User: The target is a sporulation protein from Bacillaceae.

Target sequence: MMLKDYLTKMKIGLPKTMVHLDRDVYVAGSVINGTIEIKGGLIKNKIKRYDIDLISTDTHDSIEETLNSHSVFCSLECCPNQTGKISFLLNVPDDIQHISNDFFNYSLSINIDFGNANNITQNVPILIDRH

Starting minibinder: MSEREFRELVALVRRNRVVLKREPGMGSPDPQFILDGVAPDVLAVIRGMTADDLNRVVDELNA

Predicted complex (target, then binder):
């Protein structure tokens, strides 16, 4: 097993991500417009797929539901010392529950898959207002 | 993937009305595949596919 394989298995040297959203608060039927910044790691990586999932979590039983999803299978290179950007759009469903936020928490679950069981997952809390 | 697995996968995609698009890759000769609004159980199956599998499925759907 090569040293780089060992380090990657421990998630050392993978790219770092930062997610930027166009708003702090959304409403049912609106569109989430976001950007994922990917700062390259120690070695060259190739993004095989990226996923953006809108998740609701029931505060009483912690049950998660996926309200919408967006996935792109691709071959994007992440080179060391370089920063890339991925833009995405994701619809907030029109029929989202109208109960106050006290019952549900919402988030974007972002996954970047490099293959060989190497991935980065980031969870971005968001607010979805009843109005 | 076996022929039976392939036919089952194509049937799954059709039955669930999965929107699976093949587009030219950005900055790459390899195509990209876009998957939107898919039910979670179906999504998990499709997310486990390879690019070769996806090409084959899209070819069949377009046939």
């Amino acid at each position: 097993m090569m040293l780089k394989d060992y380090l990657t298995k421990m998630k050392i040297g993978l790219p770092k991500t930062m997610v930027h959203l166009d708003r702090d608060v959304y409403v049912a039927g609106s569109v989430i417009n976001g950007t994922i910044e990917i700062k390259g790691g120690l070695i060259k990586n190739k993004i095989k797929r990226y996923d953006i999932d809108l998740i609701s979590t029931d505060t009483h039983d912690s049950i998660e539901e996926t309200l919408n999803s967006h996935s792109v299978f691709c071959s994007l290179e992440c080179c060391p010392n370089q920063t890339g950007k991925i833009s995405f759009l994701l619809n907030v469903p029109d029929d989202i529950q109208h109960i106050s936020n006290d019952f549900f928490n919402y988030s974007l679950s972002i996954n970047i898959d490099f293959g060989n069981a190497n991935n980065i997952t980031q969870n971005v809390p968001i607010l979805i207002d009843r109005h | 993937m076996s022929e039976r697995e392939f036919r089952e996968l194509v049937a799954l995609v059709r039955r669930n009305r999965v929107v699976l698009k093949r587009e030219p890759g950005m900055g790459s000769p390899d195509p990209q595949f876009i998957l939107d609004g898919v039910a979670p159980d179906v999504l998990a199956v499709i997310r486990g596919m390879t690019a070769d599998d996806l090409n084959r499925v899209v070819d069949e759907l377009n046939a």

All structures and binding effects here come from computational prediction, not measurement. What does D36L do?

Model: The binder's Asp36, in its second strand, hydrogen-bonds to target His70. With leucine there, predicted affinity falls sharply. Leu36 rests against His70 but cannot form that bond, and binder Phe33 loses its packing against target Phe73. The polar contact probably matters, and the starting sequence remains the working design.

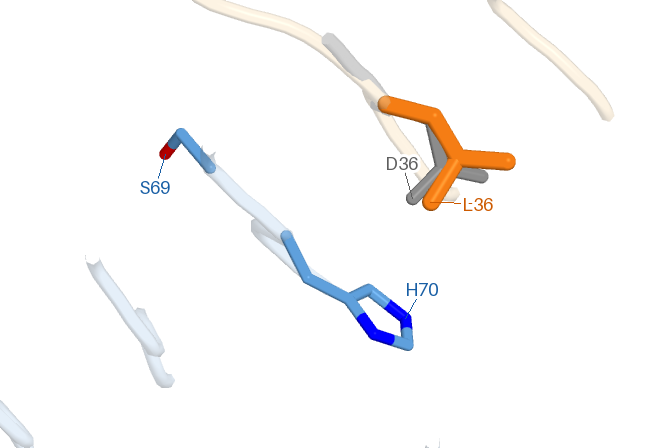
D36L beside target Ser69 and His70, with the old side chain gray, the new one orange and target residues blue. Dashes in these pictures mark polar contacts in a single prediction; only those that persist from model to model count as bonds in the text.

User: What about R47K?

Model: Arg47, in the binder's second helix, forms salt bridges with target Asp51 and Asp53 and hydrogen bonds with target Ser71 and Arg49. Predicted affinity is higher with lysine, so R47K enters the working design. Lys47 gives up those bonds and lies against target Arg49 and Phe73. Binder Val38 now reaches target Thr66 and Asn68, and binder Leu43 replaces Leu54 against Phe73. The gain may come from this wider repacking more than from lysine's own contacts.

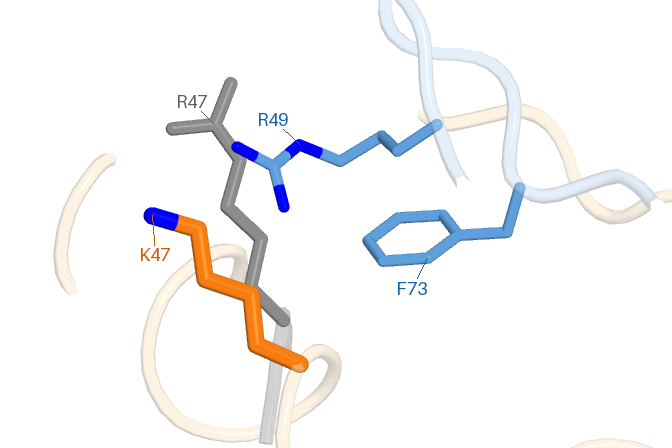
R47K near target Arg49 and Phe73, with the old binder superimposed on the new pose.

User: How does F33Y/I34K fare?

Model: Binder Phe33 pairs backbone to backbone with target Phe73, while binder Ile34 sits against target Val72. Predicted affinity is far lower, and the binder can no longer be placed reliably. A charge beside the hydrophobic valine could be costly, as could the added hydroxyl, but their effects cannot be separated here.

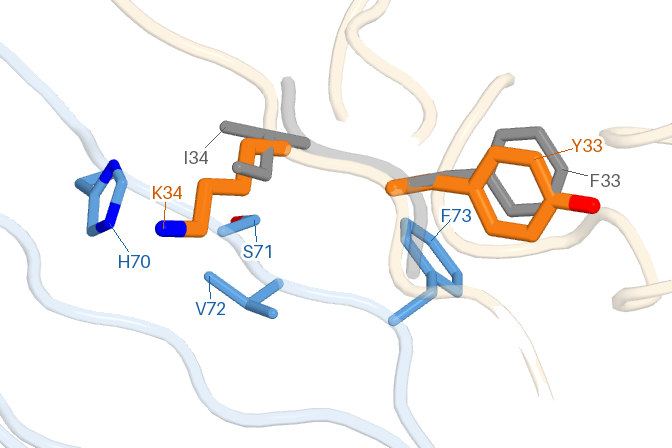
F33Y/I34K with target His70, Ser71, Val72 and Phe73.

User: And S28V/D36E?

Model: The binder's loop residue Ser28 only grazes target Ser75, whereas Asp36 holds the hydrogen bond to target His70. This pair lowers predicted affinity greatly and leaves the binding arrangement uncertain. Glutamate keeps the charge but may be too long for that bond, though the valine could also be responsible.

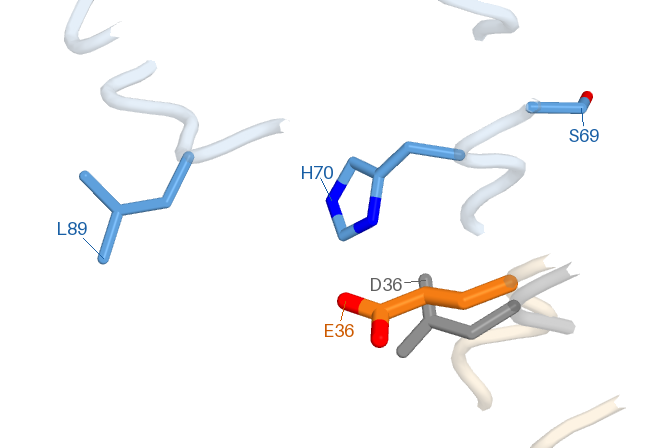
D36E with target Ser69, His70 and Leu89.

User: What happens with G37L?

Model: Gly37, just past the binder's second strand, makes a backbone hydrogen bond with target Ser69. Predicted affinity falls steeply, and no dependable pose emerges. Glycine can adopt backbone angles that are unfavorable for leucine, so this loop may need a shape that leucine resists.

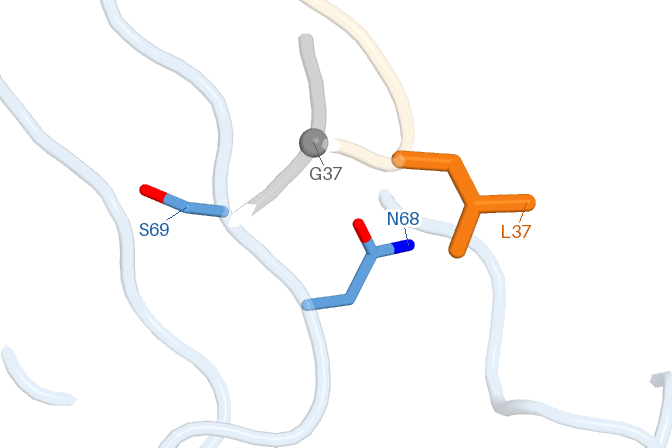
G37L next to target Asn68 and Ser69.

User: What does D36H/L43N do?

Model: In the working design, Asp36 bonds to target His70 and Leu43 leans on target Phe73. The variant has much lower predicted affinity. His36 still hydrogen-bonds to His70 and Asn43 gains a bond to target Arg49, but binder positions 43 and 47 both stop packing against Phe73. Uncovering that ring, or removing the aspartate's charge, may cost more than the new bond returns.

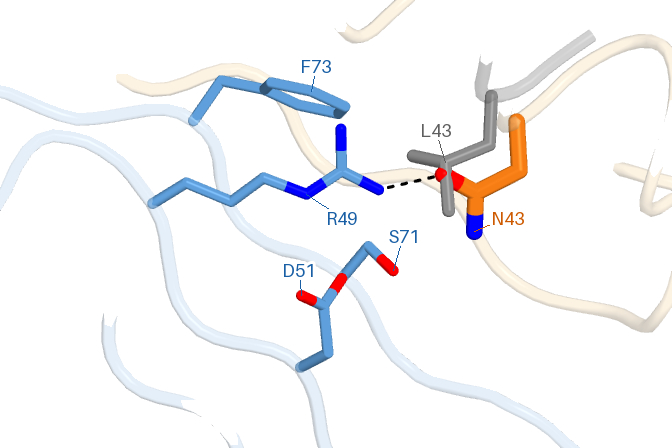
L43N among target Arg49, Asp51, Ser71 and Phe73.

User: How about M26P?

Model: Met26, in a binder loop, touches target Leu76. Predicted affinity is essentially unchanged. Proline makes the same contact, which suggests that the loop accommodates either nonpolar residue. The working design keeps methionine.

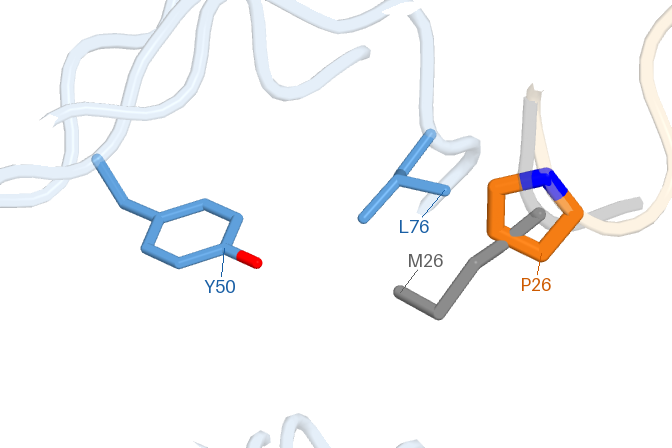
M26P with target Tyr50 and Leu76.

User: What is the effect of M49F?

Model: The binder's Met49 lies in the loop after its second helix and has no consistent contact with the target. Predicted affinity rises, and M49F joins R47K in the working design. Phe49 itself only brushes target Phe73. Elsewhere, binder Leu35 gains contact with that ring, Pro40 meets target Thr66, and Lys47 forms a salt bridge with target Asp51, while binder Val38 and Leu43 lose their packing. The benefit is probably indirect, through the way the helix settles against the target.

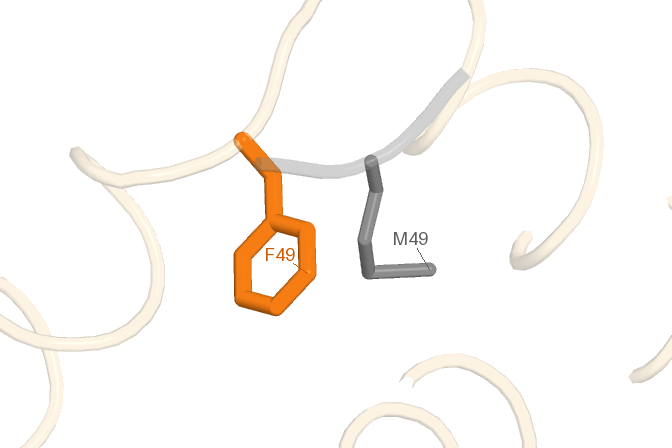
M49F, with no target residue near enough to draw.

User: What about F33Y/I46L?

Model: Binder Phe33 and Ile46 both press against target Phe73 at this point. Predicted affinity is lower with the pair. Tyr33 keeps the backbone bond but loses the packing, and Leu46 hardly reaches the ring. New contacts from binder Ala51 to target Phe73 and Cys74 apparently fail to compensate for the looser fit, though neither mutation can be blamed alone.

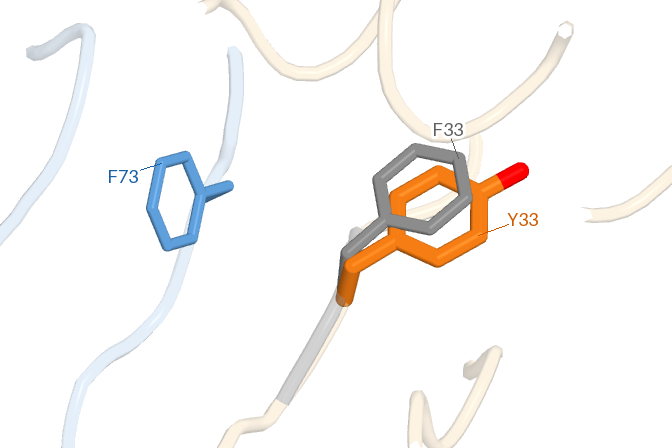
F33Y beside target Phe73.

User: And I34Q?

Model: The binder's Ile34 covers target Val72. Replacing it lowers predicted affinity. Gln34 lies against target His70 instead, and binder Phe33 loses its packing with target Phe73. Valine offers a purely hydrophobic side chain, so isoleucine likely suits it better than a polar residue, which also fits the earlier variant containing I34K.

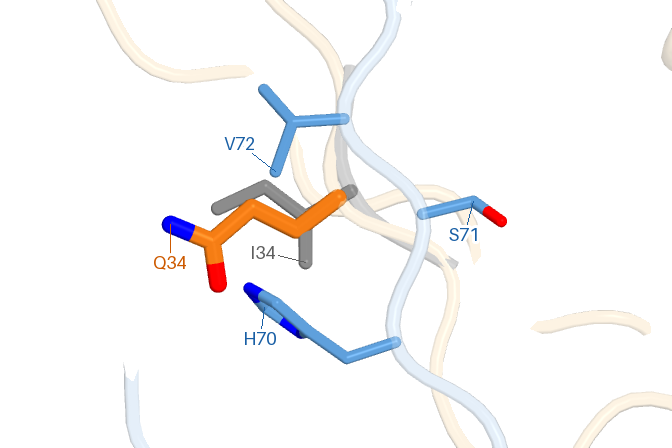
I34Q with target His70, Ser71 and Val72.

User: How does G37Y/K47G turn out?

Model: Binder Gly37 bonds to the backbone of target Ser69, while Lys47 touches target Arg49 and pairs with target Asp51. Predicted affinity falls a long way. Tyr37 retains the backbone bond and adds contact with target Asn68, but Gly47 cannot make a salt bridge, and binder Phe33 and Leu54 come away from target Phe73. Glycine may also weaken the helix, and tyrosine may strain the loop, so either could contribute.

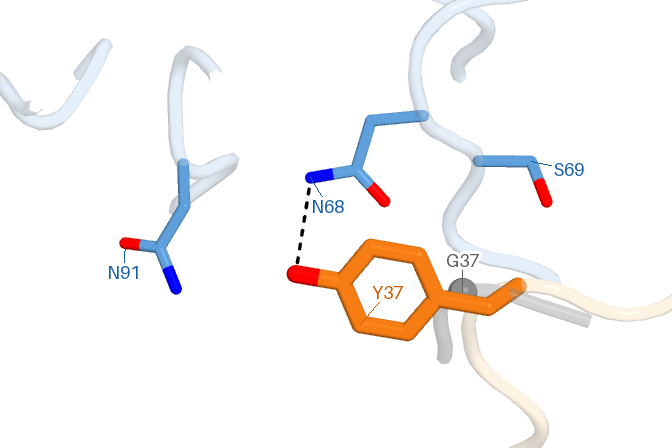
G37Y near target Asn68, Ser69 and Asn91.

User: What does L35Y/L43N change?

Model: Binder Leu35 shares a backbone bond with target Ser71 and packs against target Phe73, while Leu43 now only skims target Ser69 and Ser71. Here predicted affinity is far lower. Tyr35 preserves the backbone bond but loses the ring contact, and Asn43 remains at the fringe. Tyrosine may fit poorly in leucine's space, although both variants containing L43N do badly, so the asparagine could share the blame.

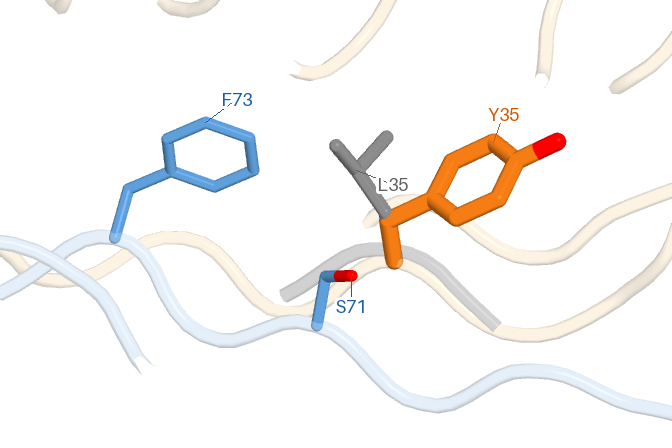
L35Y beside target Ser71 and Phe73.

User: What about S28V/L54P?

Model: Binder Ser28 makes glancing contact with target Ser75, and Leu54, in the third helix, rests on target Phe73. There is a large fall in predicted affinity, with no trustworthy placement of the binder. Proline lacks the backbone hydrogen that a helix needs and plausibly disrupts this one. However, S28V appears in two poor variants and cannot be assumed harmless.

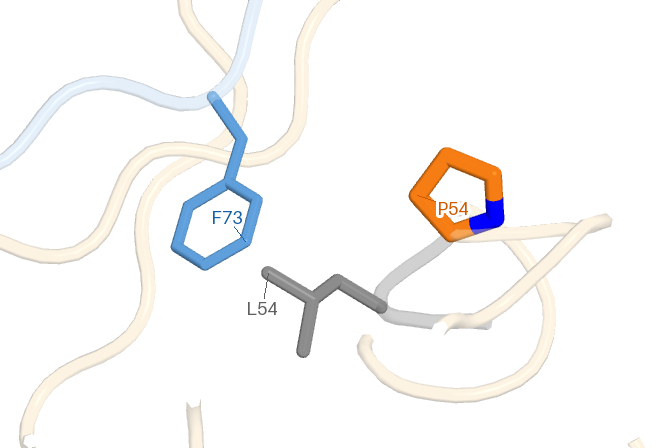
L54P near target Phe73, with the variant superimposed on the earlier design's pose.

User: And L35Q?

Model: The binder's Leu35 contacts target Ser71 through its backbone and target Phe73 through its side chain. This single mutation sends predicted affinity far lower, and the pose becomes uncertain. Glutamine could in principle make the same backbone bond, so the loss points to a need for leucine's hydrophobic side chain, whether for the interface or for the binder's own core.

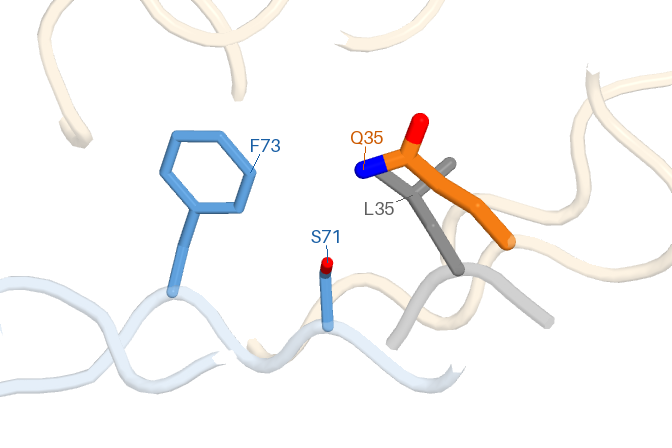
L35Q near target Ser71 and Phe73, with the variant overlaid on the earlier design's pose.

User: What happens with L20I/K47R?

Model: Binder Leu20 sits in a loop without lasting target contact, and Lys47 touches target Arg49 and bridges to target Asp51. Predicted affinity rises, and the working design takes both mutations. Ile20 stays off the interface. The restored Arg47 bridges to both target Asp51 and Asp53 and hydrogen-bonds with target Ser71 and Arg49.

Arginine's broad charged group may explain the gain, despite the like charge of Arg49 nearby. Yet lysine is preferred in the starting sequence, so any advantage would seem to depend on the rest of the binder, perhaps Phe49. An indirect effect of Ile20 is also possible.

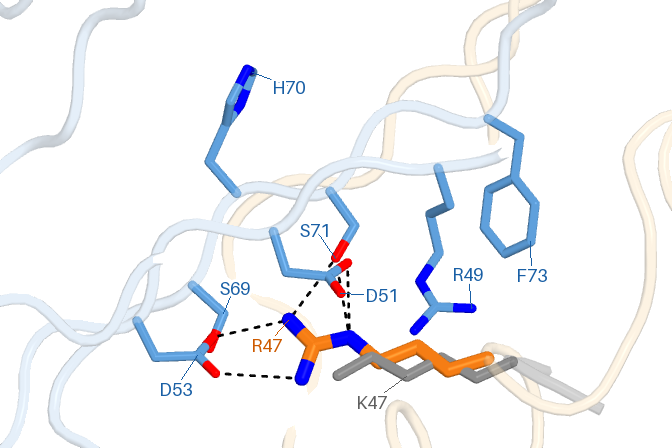
K47R among target Arg49, Asp51, Asp53, Ser69, His70, Ser71 and Phe73.

User: How does G37N do?

Model: Binder Gly37 still has its backbone bond to target Ser69. Predicted affinity holds about level, and glycine stays in the working design. Asn37 trades that bond for one to target Asn68. Asparagine adopts glycine-like backbone angles more readily than most residues, which could explain the contrast with the leucine and tyrosine variants.

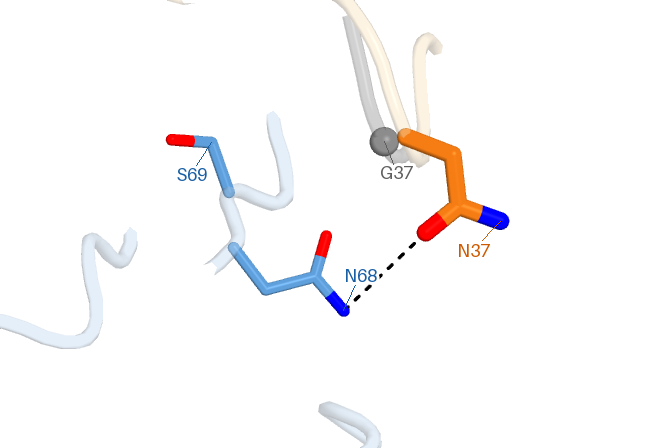
G37N beside target Asn68 and Ser69.

User: What about G48Q?

Model: Gly48, in the binder's second helix, makes no regular contact with the target. Predicted affinity barely moves. Gln48 finds no target partner either, which probably explains why, and the mutation is not carried forward.

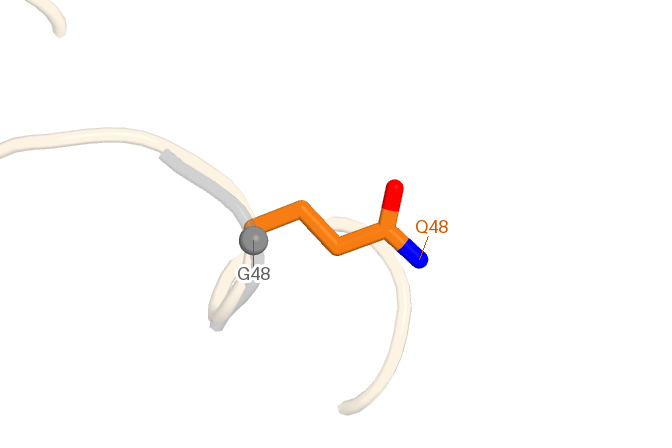
G48Q, with no target residue close enough to show.

User: Which design ranks highest overall?

Model: It is the starting sequence with L20I/M49F, position 47 having returned to arginine. Its predicted affinity is far higher than that of the start, and its interface is modelled with confidence.

Final sequence: MSEREFRELVALVRRNRVVIKREPGMGSPDPQFILDGVAPDVLAVIRGFTADDLNRVVDELNA

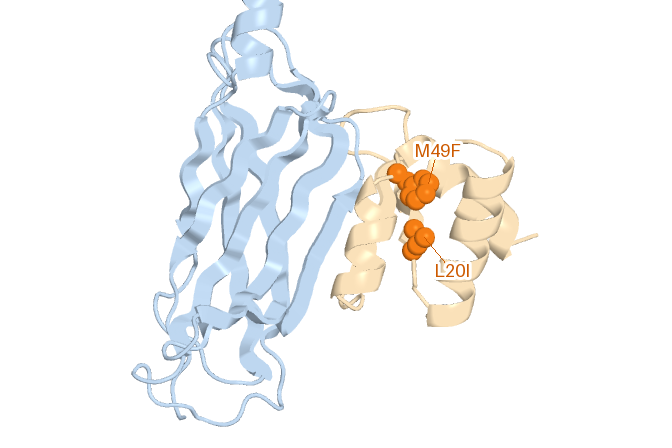
The final complex, with the target pale blue, the binder pale orange and the side chains changed by L20I/M49F as orange spheres.

User: What does this target want from a binder?

Model: The predictions favor a binder strand paired with the target's own, through backbone bonds from binder Phe33, Leu35 and the adjoining Gly37 to target Phe73, Ser71 and Ser69, respectively. Along it, they prefer hydrophobic Ile34 against target Val72 and short, acidic Asp36 at target His70, followed by glycine or asparagine at position 37.

They also favor a close hydrophobic fit around target Phe73, supplied by binder Phe33, Leu35, Ile46 and Leu54, with Phe49 apparently helping indirectly. Binder Pro40 adds contact with target Thr66. Position 47 suits a positive side chain facing target Asp51 and Asp53, with arginine in the top design.

The predictions argue against polar residues at binder positions 34 and 35, and against leucine at 36 or 37. Tyrosine at 33, 35 or 37, glutamate or histidine at 36, asparagine at 43, glycine at 47 and proline at 54 also look unfavorable, though that evidence comes only from paired mutations.